A nanobody against a Capnocytophaga antitoxin

The surface this nanobody covers is mostly helical, with greasy side chains set among charged ones and loops at its edges. It belongs to a ribbon-helix-helix domain protein from Capnocytophaga, the antitoxin component of a toxin-antitoxin system. Every structure and outcome here is a prediction, and none rests on a binding measurement.

The target sequence, possibly one domain of the protein: MLLEEEFEKALSLKEEPKSSLLMIDLVLLARSENISDKEIKATLRHLFVKYYEEGNNNNGESRDKADKIADLLDAIEYDRV

The starting nanobody: EVQLVESGGGLVQPGGSLRLSCAASGRTSSIRLMGWYRQAPGKGRELVAGIIARGGHTGYADSVKGRFTISRDNAKNTLYLQMNSLRPEDTAVYYCAFSTSLSGGLTSGGYTYWGQGTLVTVSS

Co-folded model of the target and the binder:
Amino acid sequence: MLLEEEFEKALSLKEEPKSSLLMIDLVLLARSENISDKEIKATLRHLFVKYYEEGNNNNGESRDKADKIADLLDAIEYDRV
Amino acid sequence: EVQLVESGGGLVQPGGSLRLSCAASGRTSSIRLMGWYRQAPGKGRELVAGIIARGGHTGYADSVKGRFTISRDNAKNTLYLQMNSLRPEDTAVYYCAFSTSLSGGLTSGGYTYWGQGTLVTVSS
């Protein structure tokens, strides 16, 4: 599974709750394929940095993507996902 | 191979409640996302509530958070939408939808089964 590519596809959706539900589904799928939470979080952190930097260039869509990734990282860390 | 039949729509006063039901028949083993969409006159169809088959996580559009609750009864193969504190802007045809798509189904156009729709009218 190309996890980073799948997260980017889900993040490209602008409508909630579609994007957030797909992001959660991807985490659950990755676990079922024995991808560790450490690797899942590393992938999400890489994407977070990418979109955080793009958001600093007045890109509101990238800022929204970074926020969604941060929320998902928190959910994984605190066992909400 | 999946058939969906919605029911429970009707006319209700603002502040009222309705419970929509979606009876599913056929083979649902490949379904990843179940949801309720609505389409108001002159508007596009929007997902208002969804539930992931794996794990049962739910999500809601901001316009309905705190008022609508999606739930599933696996024994009856039925999806529900409890709608409370209804407002005139909730007036729409509500559709039940079951999607086979994994991460890409909503983004890549995976296969979605649709019901016929049930009309909800919220008016004084």
């Amino acid at each position: 599974m190309l996890l980073e590519e799948e997260f980017e596809k889900a993040l490209s959706l602008k409508e909630e709750p579609k994007s957030s539900l797909l992001m959660i589904d991807l985490v659950l799928l990755a676990r079922s394929e024995n991808i560790s939470d450490k690797e899942i979080k590393a992938t999400l952190r890489h994407l977070f940095v990418k979109y955080y930097e793009e958001g600093n260039n007045n890109n509101g869509e990238s800022r929204d993507k970074a926020d969604k990734i941060a929320d998902l990282l928190d959910a994984i860390e605190y066992d909400r996902v | 191979e999946v058939q969906l039949v919605e029911s429970g729509g009707g006319l209700v006063q603002p502040g009222g409640s309705l419970r929509l039901s979606c009876a599913a028949s056929g083979r649902t083993s490949s379904i990843r996302l179940m949801g309720w969409y609505r389409q108001a006159p002159g508007k596009g169809r929007e997902l208002v509530a969804g539930i992931i088959a794996r794990g049962g996580h739910t999500g809601y559009a901001d316009s309905v958070k705190g008022r609508f609750t999606i739930s599933r009864d696996n024994a009856k193969n039925t999806l529900y939408l409890q709608m409370n504190s209804l407002r005139p802007e909730d007036t729409a045809v509500y559709y039940c939808a079951f999607s086979t798509s994994l991460s890409g189904g909503l983004t890549s156009g995976g296969y979605t089964y649709w019901g016929q729709g049930t009309l909800v009218t919220v008016s004084s």

Residues are numbered sequentially along each chain, not by an antibody scheme. At the start, the binder's CDR2 lies across target L21, I24, D25 and L28, framework residue L47 rests on target P17 and K18, and CDR3 reaches target E6 and L22. Each variant is compared with the template, meaning the best design so far.

What does S103→N do in CDR3, where the serine hydrogen-bonds to target E6? The mutation is predicted to be neutral. Asparagine loses that bond and only brushes target L13, K18 and L22, so the bond probably contributes little.

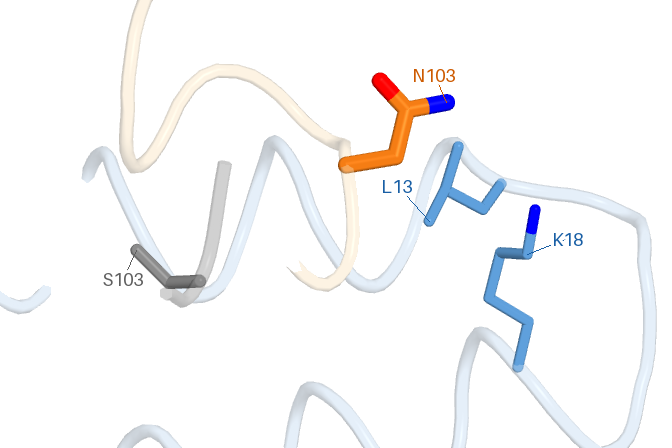
S103→N near target L13 and K18, with the old binder overlaid on the new pose, the old side chain gray, the new one orange and target residues blue. Throughout, dashed lines are the polar contacts of just the one model drawn; the text counts only contacts that most of the models share.

How does G59→E fare in CDR2, where the glycine grazes target P17 and L21? It is predicted to be strongly deleterious. The variant finds no reliable binding position, perhaps because there is little room for a side chain this close to the target.

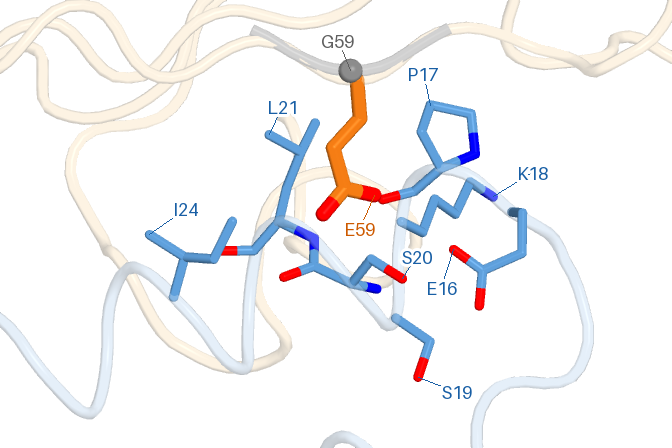
G59→E overlaid on the template's pose, near target P17, K18 and L21.

What about H57→Y, at a CDR2 residue lying against target I24 and L28? This is predicted to be beneficial, and the variant becomes the template. Tyrosine keeps both contacts and adds target V81. Its larger, less polar ring likely covers this hydrophobic patch more fully.

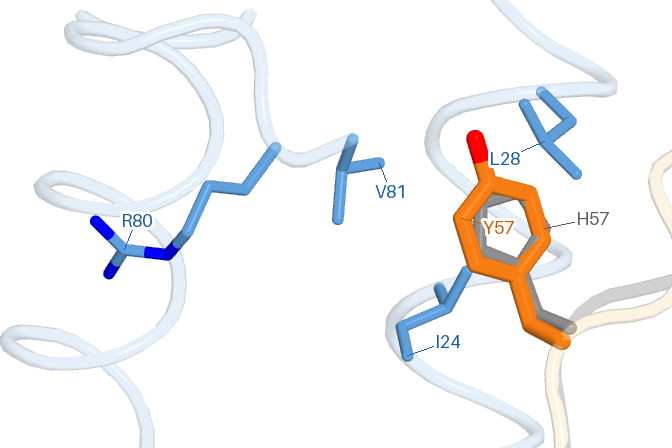
H57→Y with target I24, L28, R80 and V81.

Does L106→M matter in CDR3, where the template's leucine now meets target L29 and E33? The prediction is neutral. Methionine settles against target E6, L26 and L29, apparently trading one set of contacts for another of similar worth.

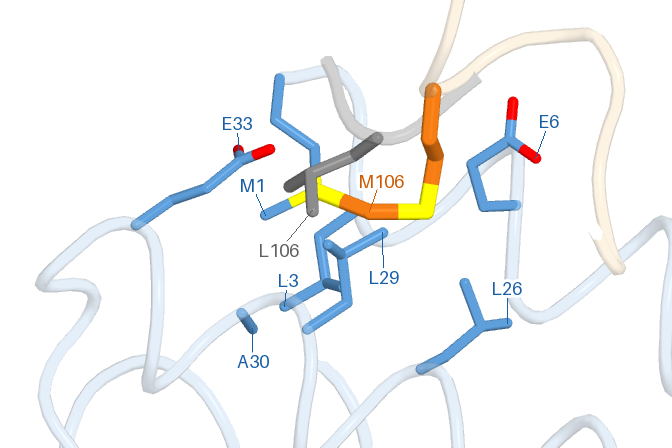
L106→M with target E6, L26, L29 and E33.

What comes of I52→L, where the CDR2 isoleucine sits on target L21, I24 and D25? A beneficial effect is predicted, and L52 joins Y57 in the template. Leucine touches the same residues, so the contacts do not explain the gain. Branching one carbon farther from the backbone may simply fit the helix surface better.

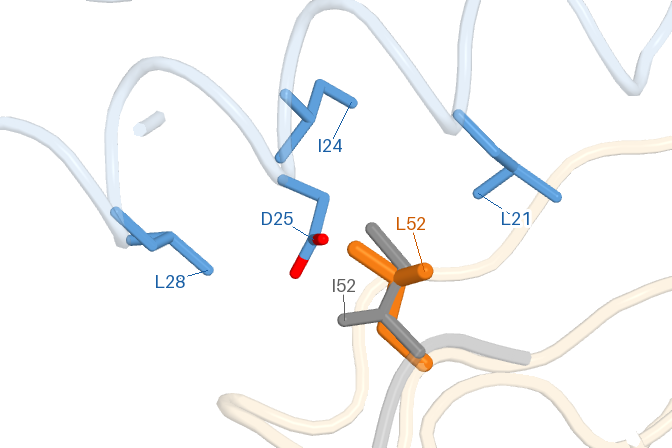
I52→L with target L21, I24, D25 and L28.

And L106→S, now that the leucine has no consistent partner on the target? It is predicted to be neutral. Serine has none either, which suggests that little depends on this side chain. Elsewhere, binder R54 gains a salt bridge to target D25, with no overall advantage.

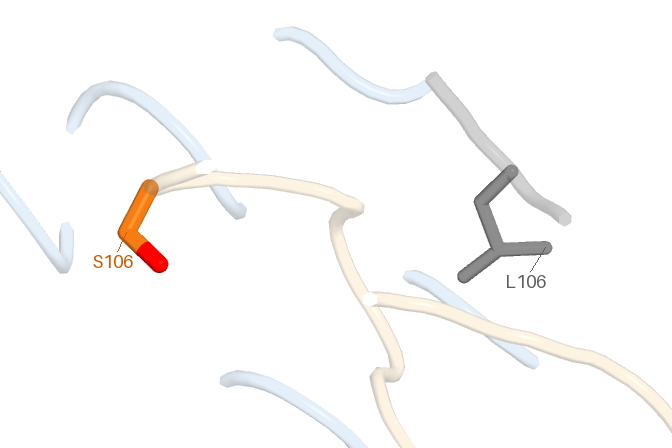
L106→S, with the old binder overlaid on the new pose and no target residue near enough to draw.

What happens with Y57→R, replacing the ring that covers target I24, L28 and V81? The predicted effect is severely deleterious. No dependable complex emerges. A flexible, charged side chain is probably a poor substitute for a ring on this greasy patch, and nearby target R80 may repel it.

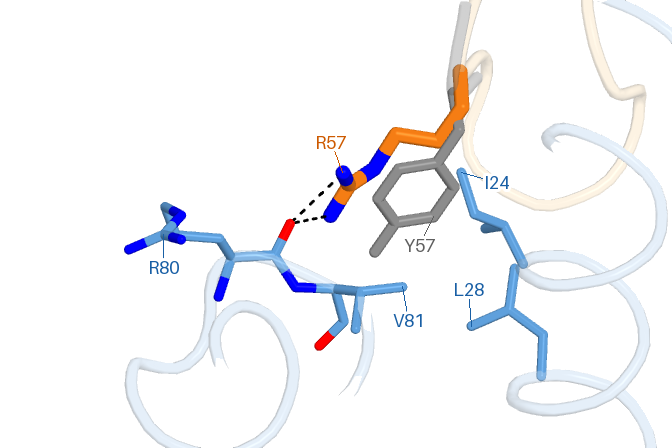
Y57→R with target I24, L28, R80 and V81.

How does G59→P compare with the glycine that skims target P17 and L21? Proline is predicted to be highly deleterious. The binder's placement becomes uncertain, as it does with glutamate. Crowding could explain both, and proline also restricts the backbone where glycine leaves it free.

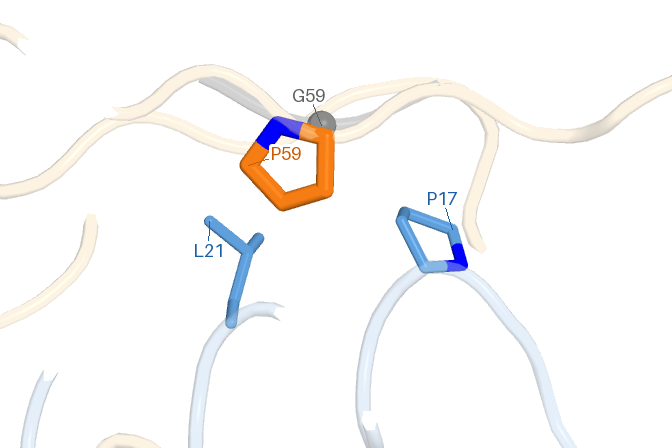
G59→P overlaid on the template's pose, beside target P17 and L21.

What does L106→Y bring, given that the leucine makes no lasting contact in this template? Its predicted effect is neutral. Tyrosine does reach target L22 and D25, but an added contact from this apparently mobile part of CDR3 need not improve the design.

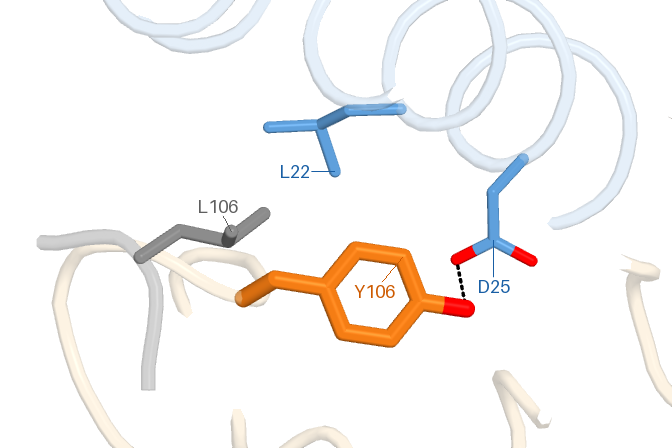
L106→Y near target L22 and D25, with the old binder overlaid on the new pose.

What of L52→Y, where leucine nestles against target L21, I24 and D25? This mutation is predicted to be very deleterious. The variant has no convincing pose. A space that accommodates isoleucine or leucine is likely too tight for an aromatic ring.

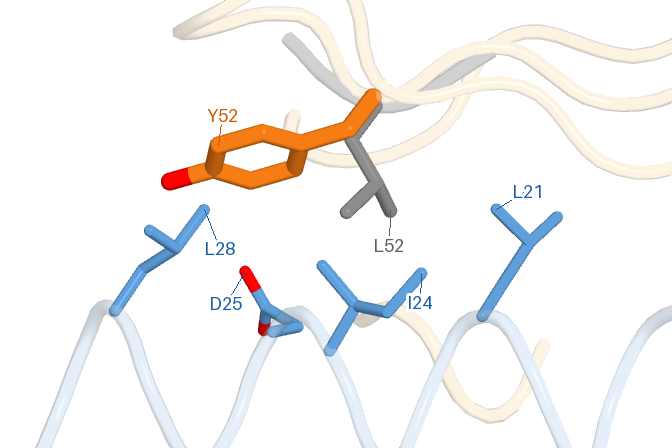
L52→Y overlaid on the template's pose, with target L21, I24, D25 and L28.

Does L33→I change anything in CDR1, where the leucine lightly touches target L21? It comes out neutral in the prediction. Isoleucine rests more fully on L21, but these similarly sized aliphatic side chains seem to serve equally well.

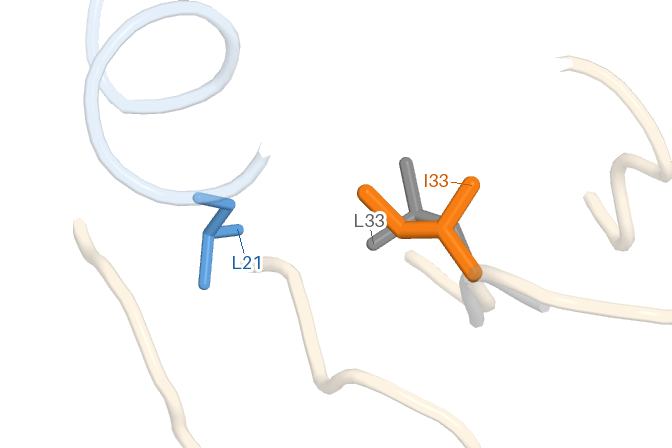
L33→I beside target L21.

What follows from R32→W, at a CDR1 arginine that forms a salt bridge with target D25? The mutation is predicted to be strongly beneficial, and it enters the template. Tryptophan lies against target K18, L22 and D25. The pose shifts, bringing binder L33 onto target K18 and letting binder R54 pair with D25. The broad ring probably shields L22 and the hydrocarbon stem of K18 while D25 keeps a charged partner, though these contributions cannot be separated.

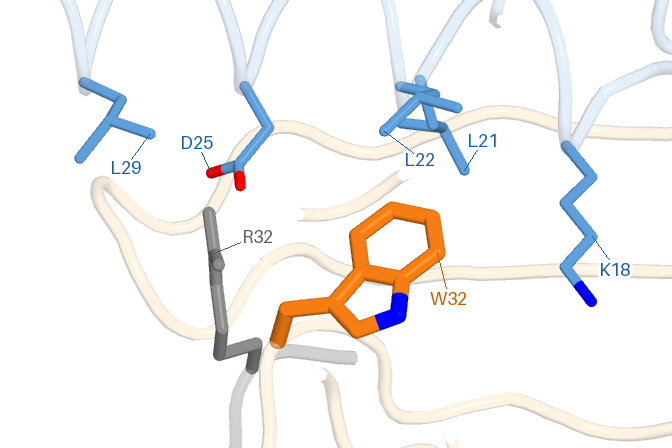
R32→W with target K18, L21, L22, D25 and L29.

What is the effect of R54→K in CDR2, where arginine pairs with target D25 and lies along L28 and L29? The prediction is sharply deleterious. Although the charge is preserved, the variant adopts no trustworthy pose. Arginine's reach and flat guanidinium group may let it bond to the aspartate and cover the leucines at once, in a way lysine cannot.

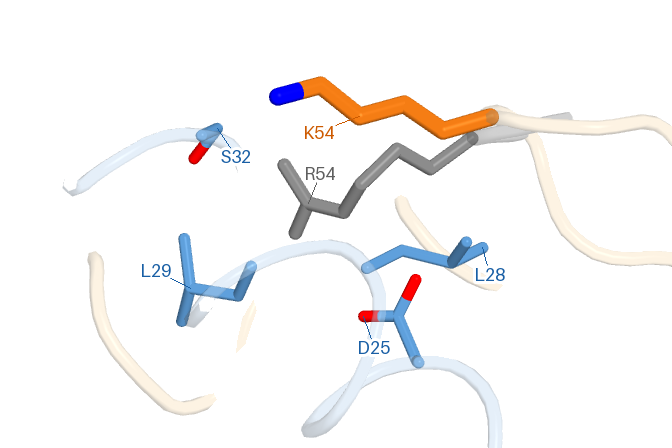
R54→K overlaid on the template's pose, with target D25, L28 and L29.

How does L106→N fare, with the leucine resting on target L22 and L26 in the shifted pose? Asparagine is predicted to be neutral. It gives up that packing and only grazes target E6, further evidence that this position carries little of the interface.

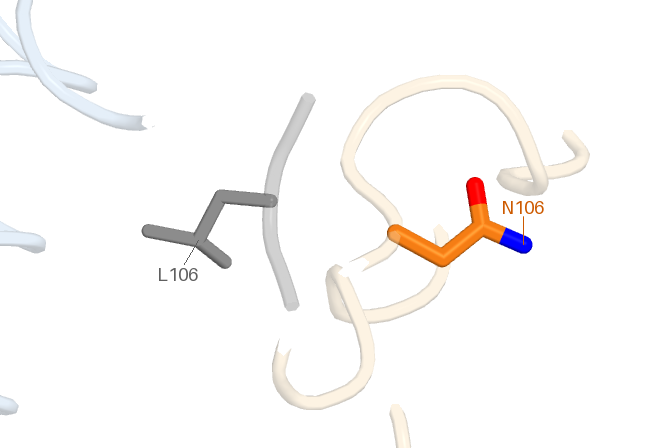
L106→N, with the old binder overlaid on the new pose and no target residue within drawing range.

What about W32→N, replacing the ring that spans target K18, L22 and D25? A deleterious effect is predicted. Asparagine retains only a faint touch on D25, and a new backbone hydrogen bond between binder L47 and target E15 does not make up the loss. This supports the idea that position 32 benefits from a broad nonpolar face.

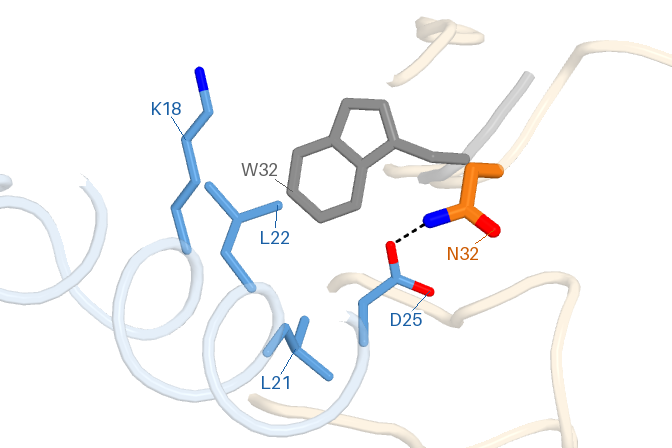
W32→N with target K18, L21, L22 and D25.

Where does T107→Q lead, starting from a CDR3 threonine in slight contact with target E6 and K9? The predicted result is neutral. Glutamine leans on target L22 and hydrogen-bonds to D25. In the template, binder W32 and R54 already engage those residues, so another partner may add little.

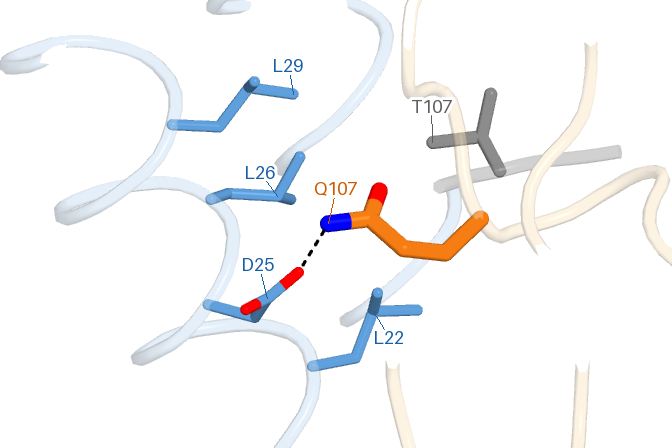
T107→Q near target L22 and D25, with the old binder overlaid on the new pose.

What does G59→T do at the glycine that just reaches target P17 and L21? Threonine is predicted to be strongly deleterious. Here too the binder has no well-defined placement. Since a small, uncharged replacement fares as poorly as glutamate and proline, the likely requirement is glycine's lack of bulk or its backbone freedom.

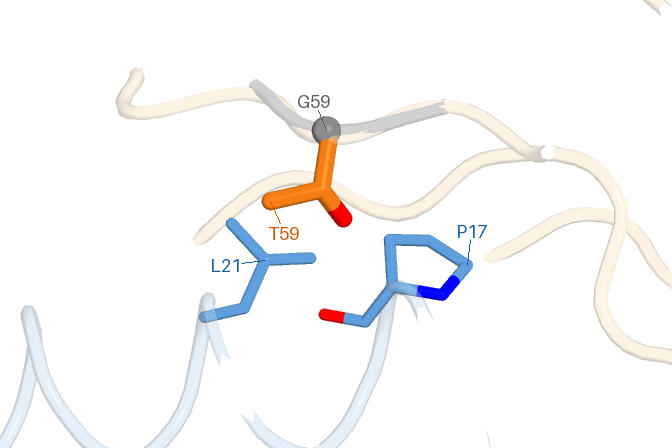
G59→T overlaid on the template's pose, beside target P17 and L21.

And L33→Y, where the CDR1 leucine now presses on target K18? It is predicted to be severely deleterious. No credible complex forms in the model. Isoleucine is tolerated here in an earlier template, so the trouble is probably the size of the ring, which may crowd target K18 and L21.

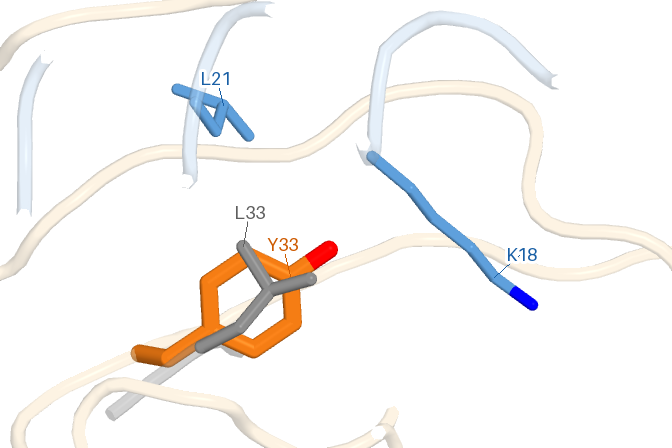
L33→Y with target K18 and L21.

The best design overall carries R32→W/I52→L/H57→Y. It is predicted to be far better than the starting nanobody, and its interface is modelled with confidence.

Its sequence: EVQLVESGGGLVQPGGSLRLSCAASGRTSSIWLMGWYRQAPGKGRELVAGILARGGYTGYADSVKGRFTISRDNAKNTLYLQMNSLRPEDTAVYYCAFSTSLSGGLTSGGYTYWGQGTLVTVSS

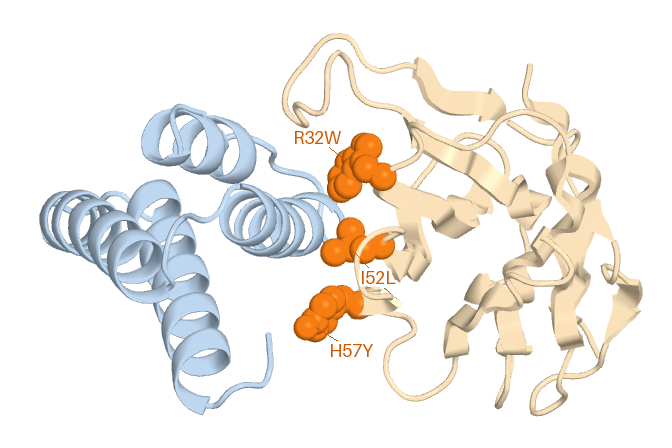
The whole final complex, with the target pale blue, the binder pale orange and the side chains that differ from the start as orange spheres.

What does this target want from a binder? The predictions favor close hydrophobic coverage of the helical surface from target K18 to L29, supplied mainly by CDR1 and CDR2. They favor tryptophan at binder position 32 over target K18 and L22, leucine at 52 against target L21 and I24, and tyrosine at 57 across target I24, L28 and V81. Target D25 is best served in these models by arginine at binder position 54. Position 33 suits a medium aliphatic side chain, and 59 is best left as glycine. Framework L47 stays against target P17 and K18, though it is never varied.

The predictions argue against tyrosine at binder positions 33 and 52, arginine at 57, lysine at 54, a small polar residue at 32, and any of the tested replacements for G59. CDR3 positions 103, 106 and 107 accept every mutation tried, but none brings a predicted gain, even when it adds contacts.